# Fitting a nanobody to a helical patch

A histidine on a short helix marks this site on the CGCGG family rSAM-modified RiPP protein from Bacillales. Leucines, valines and acidic side chains from that helix and a second one surround it. Every structure and binding effect described here comes from computation, not experiment.

Target sequence: MEKNWSVSLEEDNYINNIELLVNDALTAVSQTAKGFYVNIVTPAKLGNPDDYLTDVLQLHFGNKVDAQFIDQCGCGGYVLRVWKSK

Starting nanobody: QLQLQESGPGLVKPSETLSLTCTVSGGSISSVLYAWSWIRQPPGKGLEWIGHIVFSGGPDYNPSLKNRVTISVDTSKNQFSLKLSSVTAADTAVYYCARRRAGKSGYDSRGQGTLVTVSS

Predicted structure:
Amino acid sequence: MEKNWSVSLEEDNYINNIELLVNDALTAVSQTAKGFYVNIVTPAKLGNPDDYLTDVLQLHFGNKVDAQFIDQCGCGGYVLRVWKSK
Amino acid sequence: QLQLQESGPGLVKPSETLSLTCTVSGGSISSVLYAWSWIRQPPGKGLEWIGHIVFSGGPDYNPSLKNRVTISVDTSKNQFSLKLSSVTAADTAVYYCARRRAGKSGYDSRGQGTLVTVSS
Repeated sequence: MEKNWSVSLEEDNYINNIELLVNDALTAVSQTAKGFYVNIVTPAKLGNPDDYLTDVLQLHFGNKVDAQFIDQCGCGGYVLRVWKSK
Repeated sequence: QLQLQESGPGLVKPSETLSLTCTVSGGSISSVLYAWSWIRQPPGKGLEWIGHIVFSGGPDYNPSLKNRVTISVDTSKNQFSLKLSSVTAADTAVYYCARRRAGKSGYDSRGQGTLVTVSS
């Protein structure tokens, strides 16, 4: 994606399978071009994605990404913005 | 319950390659939540991180060893392995494989360790 974009990972199957959510988040970040970000929208029931997703992103991408919890969207989900900085 | 077990030769000659395998049971090597790590403890010294591999993210190595180290995964056998080339007596240590959860500083599972002696 050579643009800033968003992906919604809010379906019920993610609540019961956090590893699936993590895999799909990793894929979205991998698809994001350098210099752009992806907003990852996560289920509110899983809590703040900064608590469980940011560390996995760091493990896989290291300093190539910067993740920031930015807000709860109007949809009720939590938004983690991930910059592909390198 | 997750268990890790090291296997490989206990004696390696100088200049040769040390090769160890870690067999994982009670969990999947394919989980993206974990780093699969090799650590060692030379006699009378502290633990040294050798490196780790993240499934689908690839390996990361201790900079002091990077030129000599390869960590790889065999998903069909649920194993990961260590190769350390051009060994010397300084590489004599107890070698451990271990699992670390992303974001944690410690290991949540570790093998019993295997002594590897580098000697002529």

Numbering is sequential along each chain, with no antibody scheme. The histidine is target His60. Initially, binder Val32 in CDR1 spans both helices, Val54 in CDR2 rests against target Leu59 and His60, and Ala102 in CDR3 meets target Asp55, Val56 and Leu59. Each trial makes one swap in the working design, the best nanobody so far.

## Trial 1: V54I

Problem: What does one extra carbon do at CDR2's Val54?

Solution: V54I underperforms in silico. Valine lies against target Leu59 and His60, whereas the isoleucine variant cannot be placed reliably. Both are hydrophobic and branched, so size is the likely difficulty.

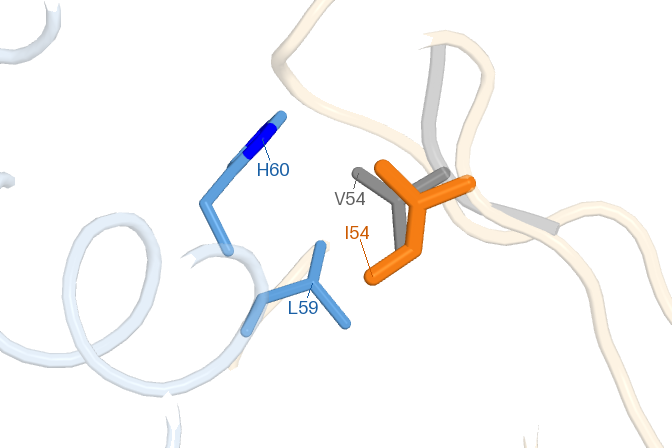
V54I beside target Leu59 and His60, with the old side chain gray, the new one orange and target residues blue. Only one of the repeated predictions is pictured each time, with dashes for its possible hydrogen bonds; the text counts only contacts that most of the models share.

## Trial 2: G103R

Problem: How does a positively charged arginine fare in place of CDR3's Gly103?

Solution: Computed binding drops sharply. Glycine only grazes target Asp55, and although arginine could in principle pair with that acid, no dependable complex emerges. The loop may need glycine's compactness or flexibility.

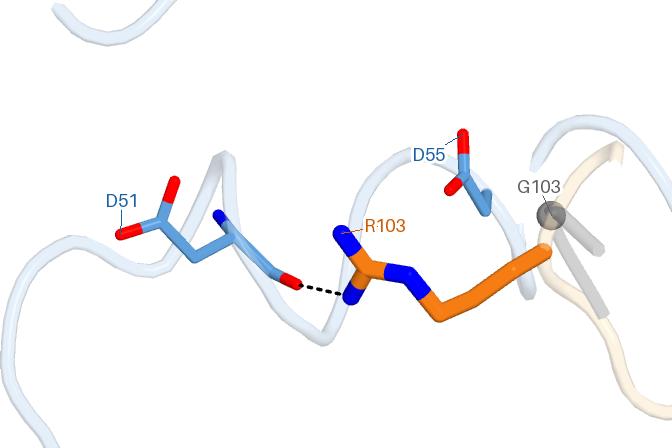
G103R with target Asp51 and Asp55.

## Trial 3: G57V

Problem: What happens when CDR2's Gly57 gains a branched side chain?

Solution: G57V is predicted to diminish binding greatly. Glycine brushes target His60; with valine, the binding arrangement becomes uncertain. Valine may disfavor the backbone shape this loop needs.

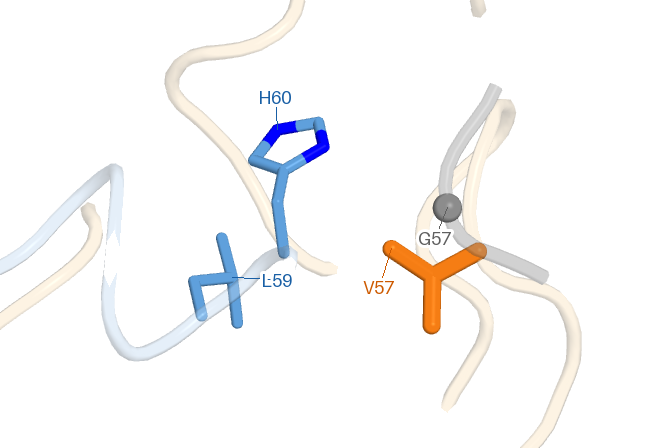
G57V near target Leu59 and His60.

## Trial 4: H52F

Problem: Does a nonpolar ring at CDR2's His52 matter?

Solution: Computed binding is essentially unchanged. Phenylalanine turns a marginal contact with target Leu59 into fuller packing, but more contact does not guarantee a gain. The working design keeps histidine.

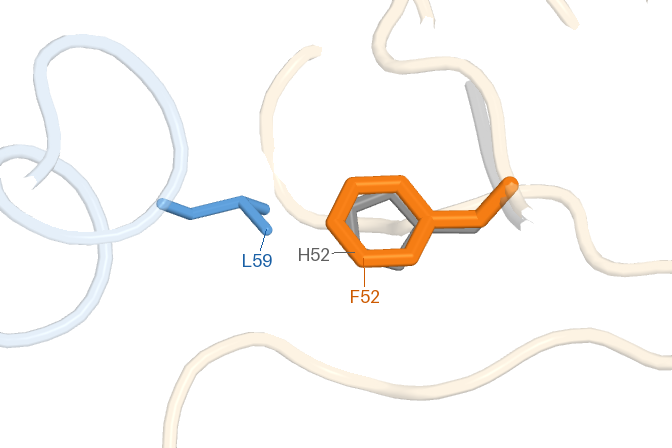
H52F next to target Leu59.

## Trial 5: G103Y

Problem: What about an uncharged aromatic at binder Gly103?

Solution: G103Y underperforms in silico. Glycine's faint contact with target Asp55 gives way to an unreliable complex. Since arginine also fares poorly, bulk or lost flexibility seems a better explanation than charge alone.

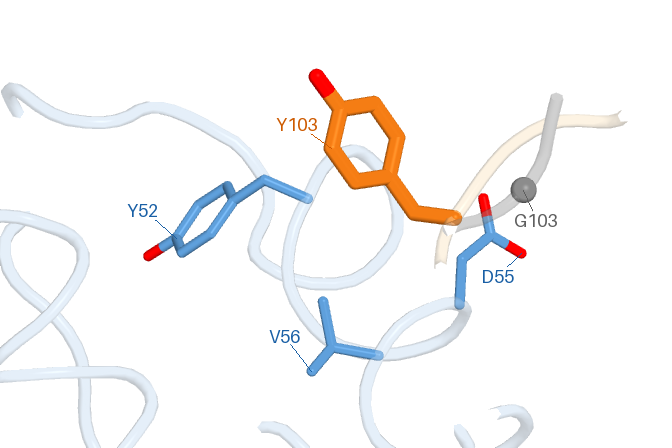
G103Y laid onto the earlier design's pose, with target Tyr52, Asp55 and Val56.

## Trial 6: S31G

Problem: What follows from removing the side chain of CDR1's Ser31?

Solution: Computed binding goes down. Serine hydrogen-bonds to target Glu19, and the glycine variant has no well-defined placement. Losing that bond, loosening the loop, or both could be responsible.

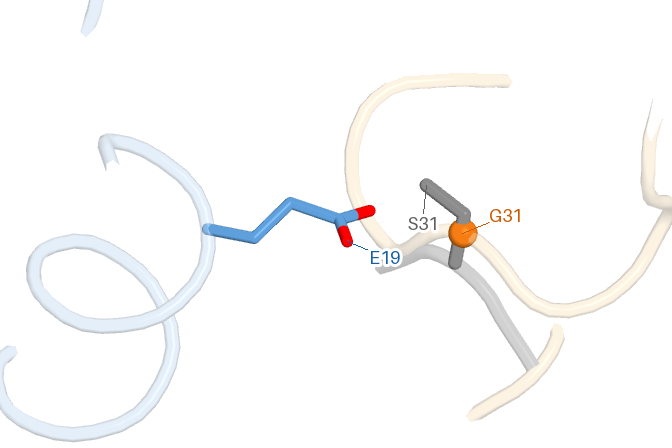
S31G beside target Glu19.

## Trial 7: F55S

Problem: How does trading CDR2's aromatic Phe55 for a small, polar serine play out?

Solution: F55S outperforms the working design in silico and is carried forward. Either residue only skims target His60, so the contacts do not explain the gain.

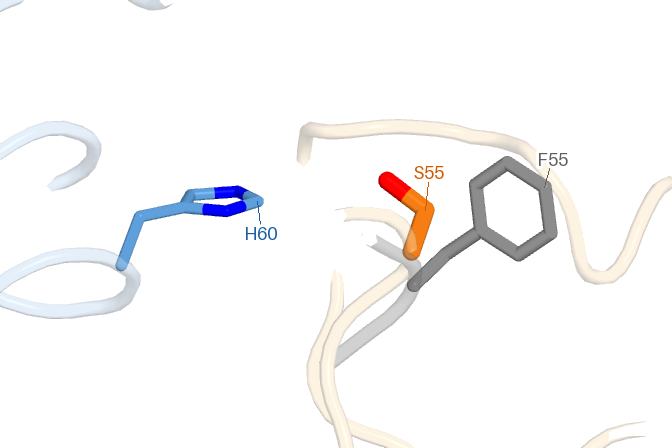
F55S with target His60.

## Trial 8: A35F

Problem: What does a phenyl ring do at CDR1's Ala35?

Solution: Predicted binding falls steeply. Alanine lightly touches target Leu59, while the phenylalanine variant finds no convincing fit. A ring suits leucine chemically, but there may be no room for one.

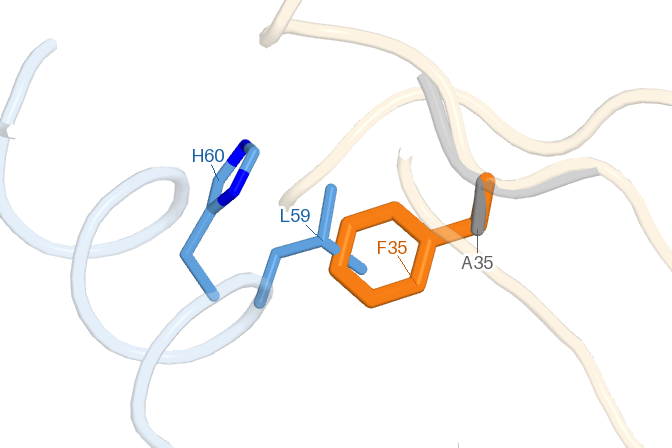
A35F laid onto the earlier design's pose, with target Leu59 and His60.

## Trial 9: R100T

Problem: What if CDR3's Arg100 becomes a short, neutral threonine?

Solution: The swap is predicted to diminish binding. Arginine just reaches target Leu59, and threonine keeps no consistent contact with the target. So small a loss suggests that arginine may also support the loop's shape.

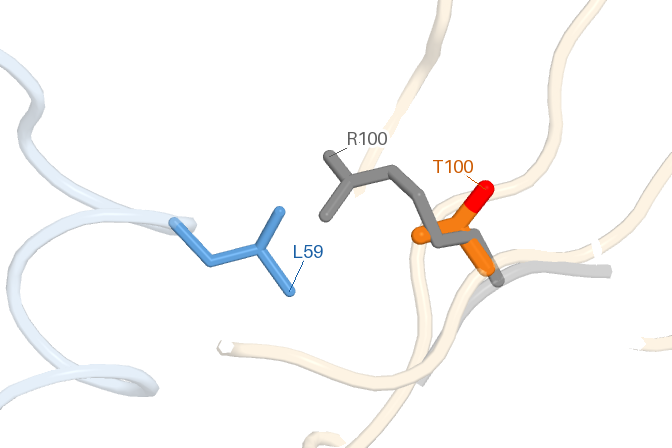
R100T near target Leu59.

## Trial 10: A35M

Problem: How does flexible methionine fare at binder Ala35?

Solution: A35M underperforms badly in silico. Alanine's light contact with target Leu59 is replaced by an uncertain binding arrangement. Flexibility apparently does not make up for added volume.

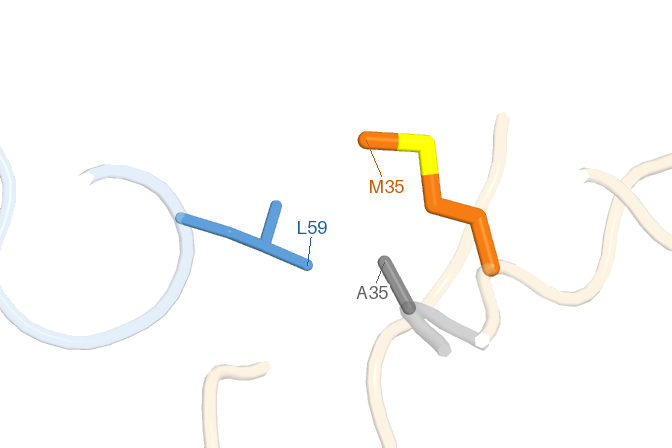
A35M beside target Leu59.

## Trial 11: A35Q

Problem: And what does polar glutamine do at the same position?

Solution: Computed binding declines. Glutamine presses against target Leu59 more fully than alanine does, but crowding, or burying an amide beside a hydrocarbon, may cost more than the contact returns.

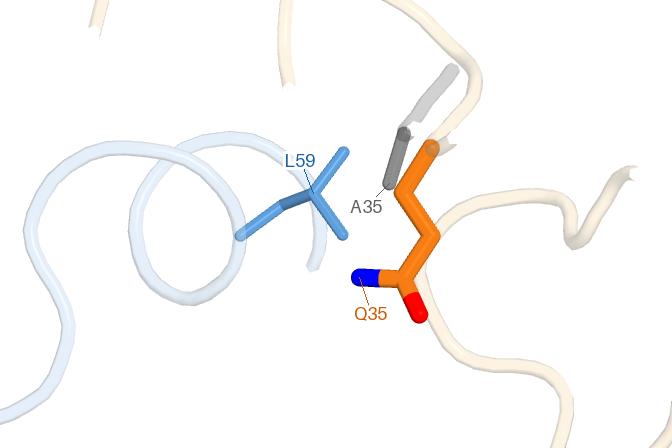
A35Q with target Leu59.

## Trial 12: A102V

Problem: What comes of enlarging CDR3's Ala102 to valine?

Solution: A large loss of binding is predicted. Alanine nestles among target Asp55, Val56 and Leu59, whereas the valine variant cannot be positioned with confidence. A methyl group may already fill this space.

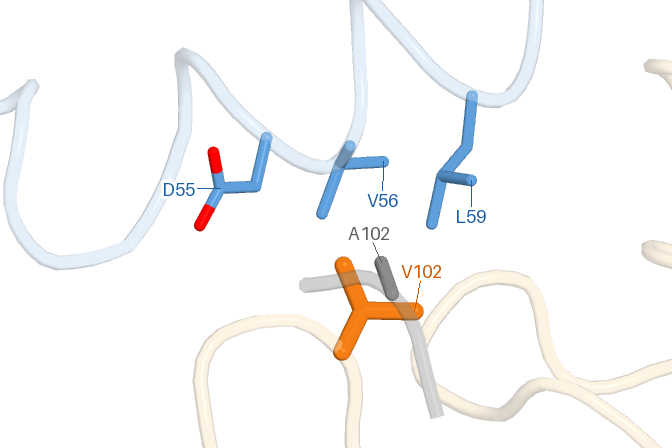
A102V with target Asp55, Val56 and Leu59.

## Trial 13: A35Y

Problem: How does binder Ala35 respond to tyrosine, a ring with a polar tip?

Solution: Computed binding goes far down. Where alanine grazes target Leu59, tyrosine yields no trustworthy complex. Aromatic, flexible and polar replacements all trail alanine, which points to a size limit.

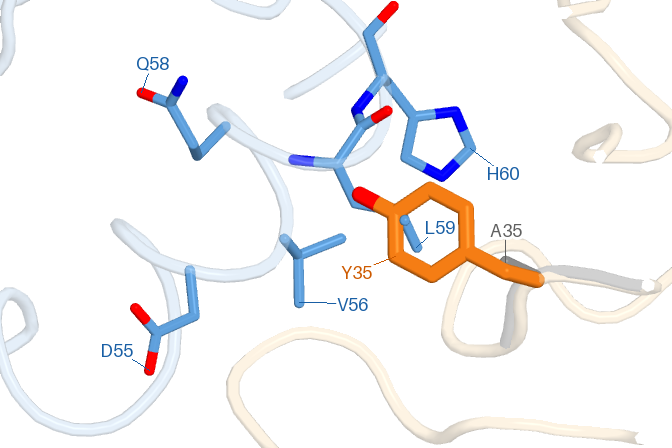
A35Y laid onto the earlier design's pose, with target Asp55, Val56, Gln58, Leu59 and His60.

## Trial 14: S56I

Problem: What happens when CDR2's Ser56 becomes hydrophobic isoleucine?

Solution: S56I is predicted to boost binding greatly and joins the working design. Serine touches and hydrogen-bonds to target His60. Isoleucine also lies against His60, bonds to it through the backbone, and reaches target Asn23 and Leu26 on the other helix.

Binder Gly57 gains a backbone hydrogen bond to His60 too, while binder Leu33 loses its packing against target Val22. Bridging the helices and anchoring the loop probably outweigh that loss.

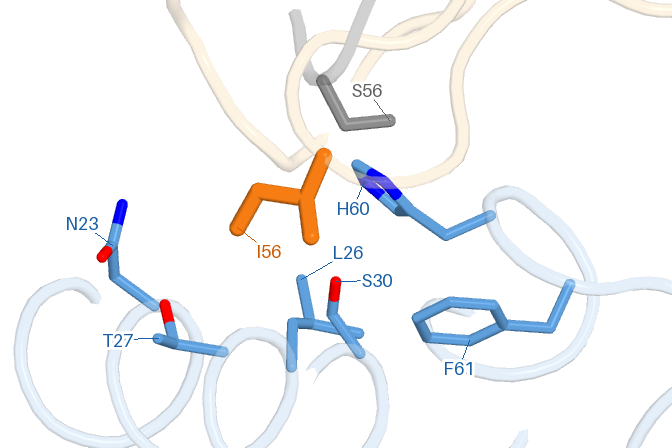
S56I among target Asn23, Leu26, Thr27, Ser30, His60 and Phe61.

## Trial 15: A102V

Problem: With Ile56 now in the binder, how does valine fare at Ala102?

Solution: It underperforms in silico. Valine meets target Asp55, Val56 and Leu59 just as alanine does, but packing is lost elsewhere: binder Val32 with target Glu19, binder Ala35 with Leu59, and binder Ile56 with His60. The larger side chain may nudge the nanobody out of position.

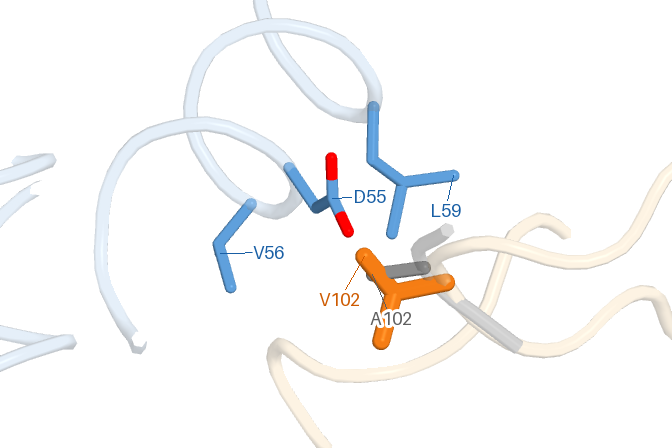
A102V beside target Asp55, Val56 and Leu59.

## Trial 16: L33Y

Problem: What does tyrosine do in place of CDR1's Leu33?

Solution: Computed binding goes up, and the swap is kept. Leucine only brushes target Glu19, Val56 and Leu59; tyrosine settles against Glu19 and Val56, although binder Val32 gives up its packing with Glu19. A ring with a polar tip plausibly suits this partly charged, partly hydrophobic surface.

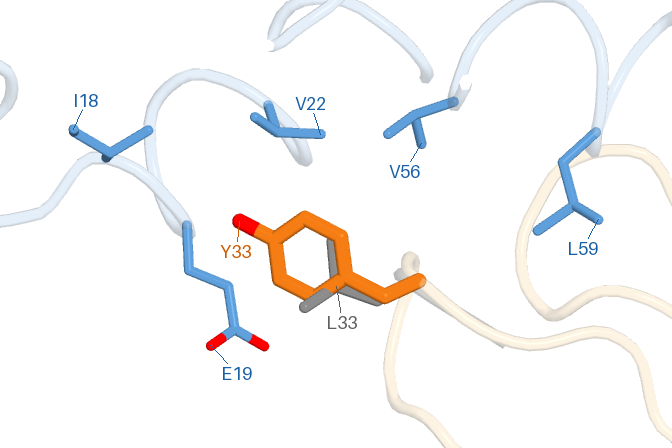
L33Y among target Ile18, Glu19, Val22, Val56 and Leu59.

## The design with L33Y, F55S and S56I

The best design in the series carries these three swaps. It far outperforms the start in silico, and its interface is predicted with confidence.

Final nanobody: QLQLQESGPGLVKPSETLSLTCTVSGGSISSVYYAWSWIRQPPGKGLEWIGHIVSIGGPDYNPSLKNRVTISVDTSKNQFSLKLSSVTAADTAVYYCARRRAGKSGYDSRGQGTLVTVSS

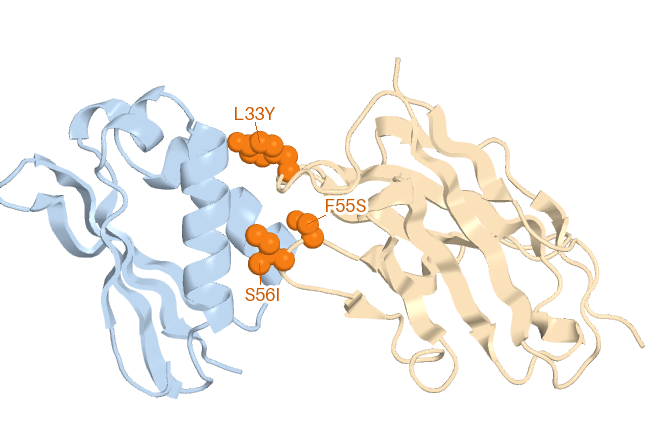
The whole final complex, with the target pale blue, the binder pale orange and side chains that differ from the start as orange spheres.

## What this target wants

The predictions favor a binder that surrounds target His60 with hydrophobic side chains and offers it backbone hydrogen bonds, here from Val32, Ile56 and Gly57. Binder Val32 and Ile56 also cover target Asn23 and Leu26, while an aromatic at binder position 33 spans target Glu19 and Val56. Serine is preferred to phenylalanine at binder position 55, for unclear reasons.

Around target Leu59, the predictions favor compact nonpolar residues: binder Ala35, Val54 and Ala102. They argue against enlarging these, adding bulk at binder Gly57 or Gly103, or trimming binder Ser31 or Arg100.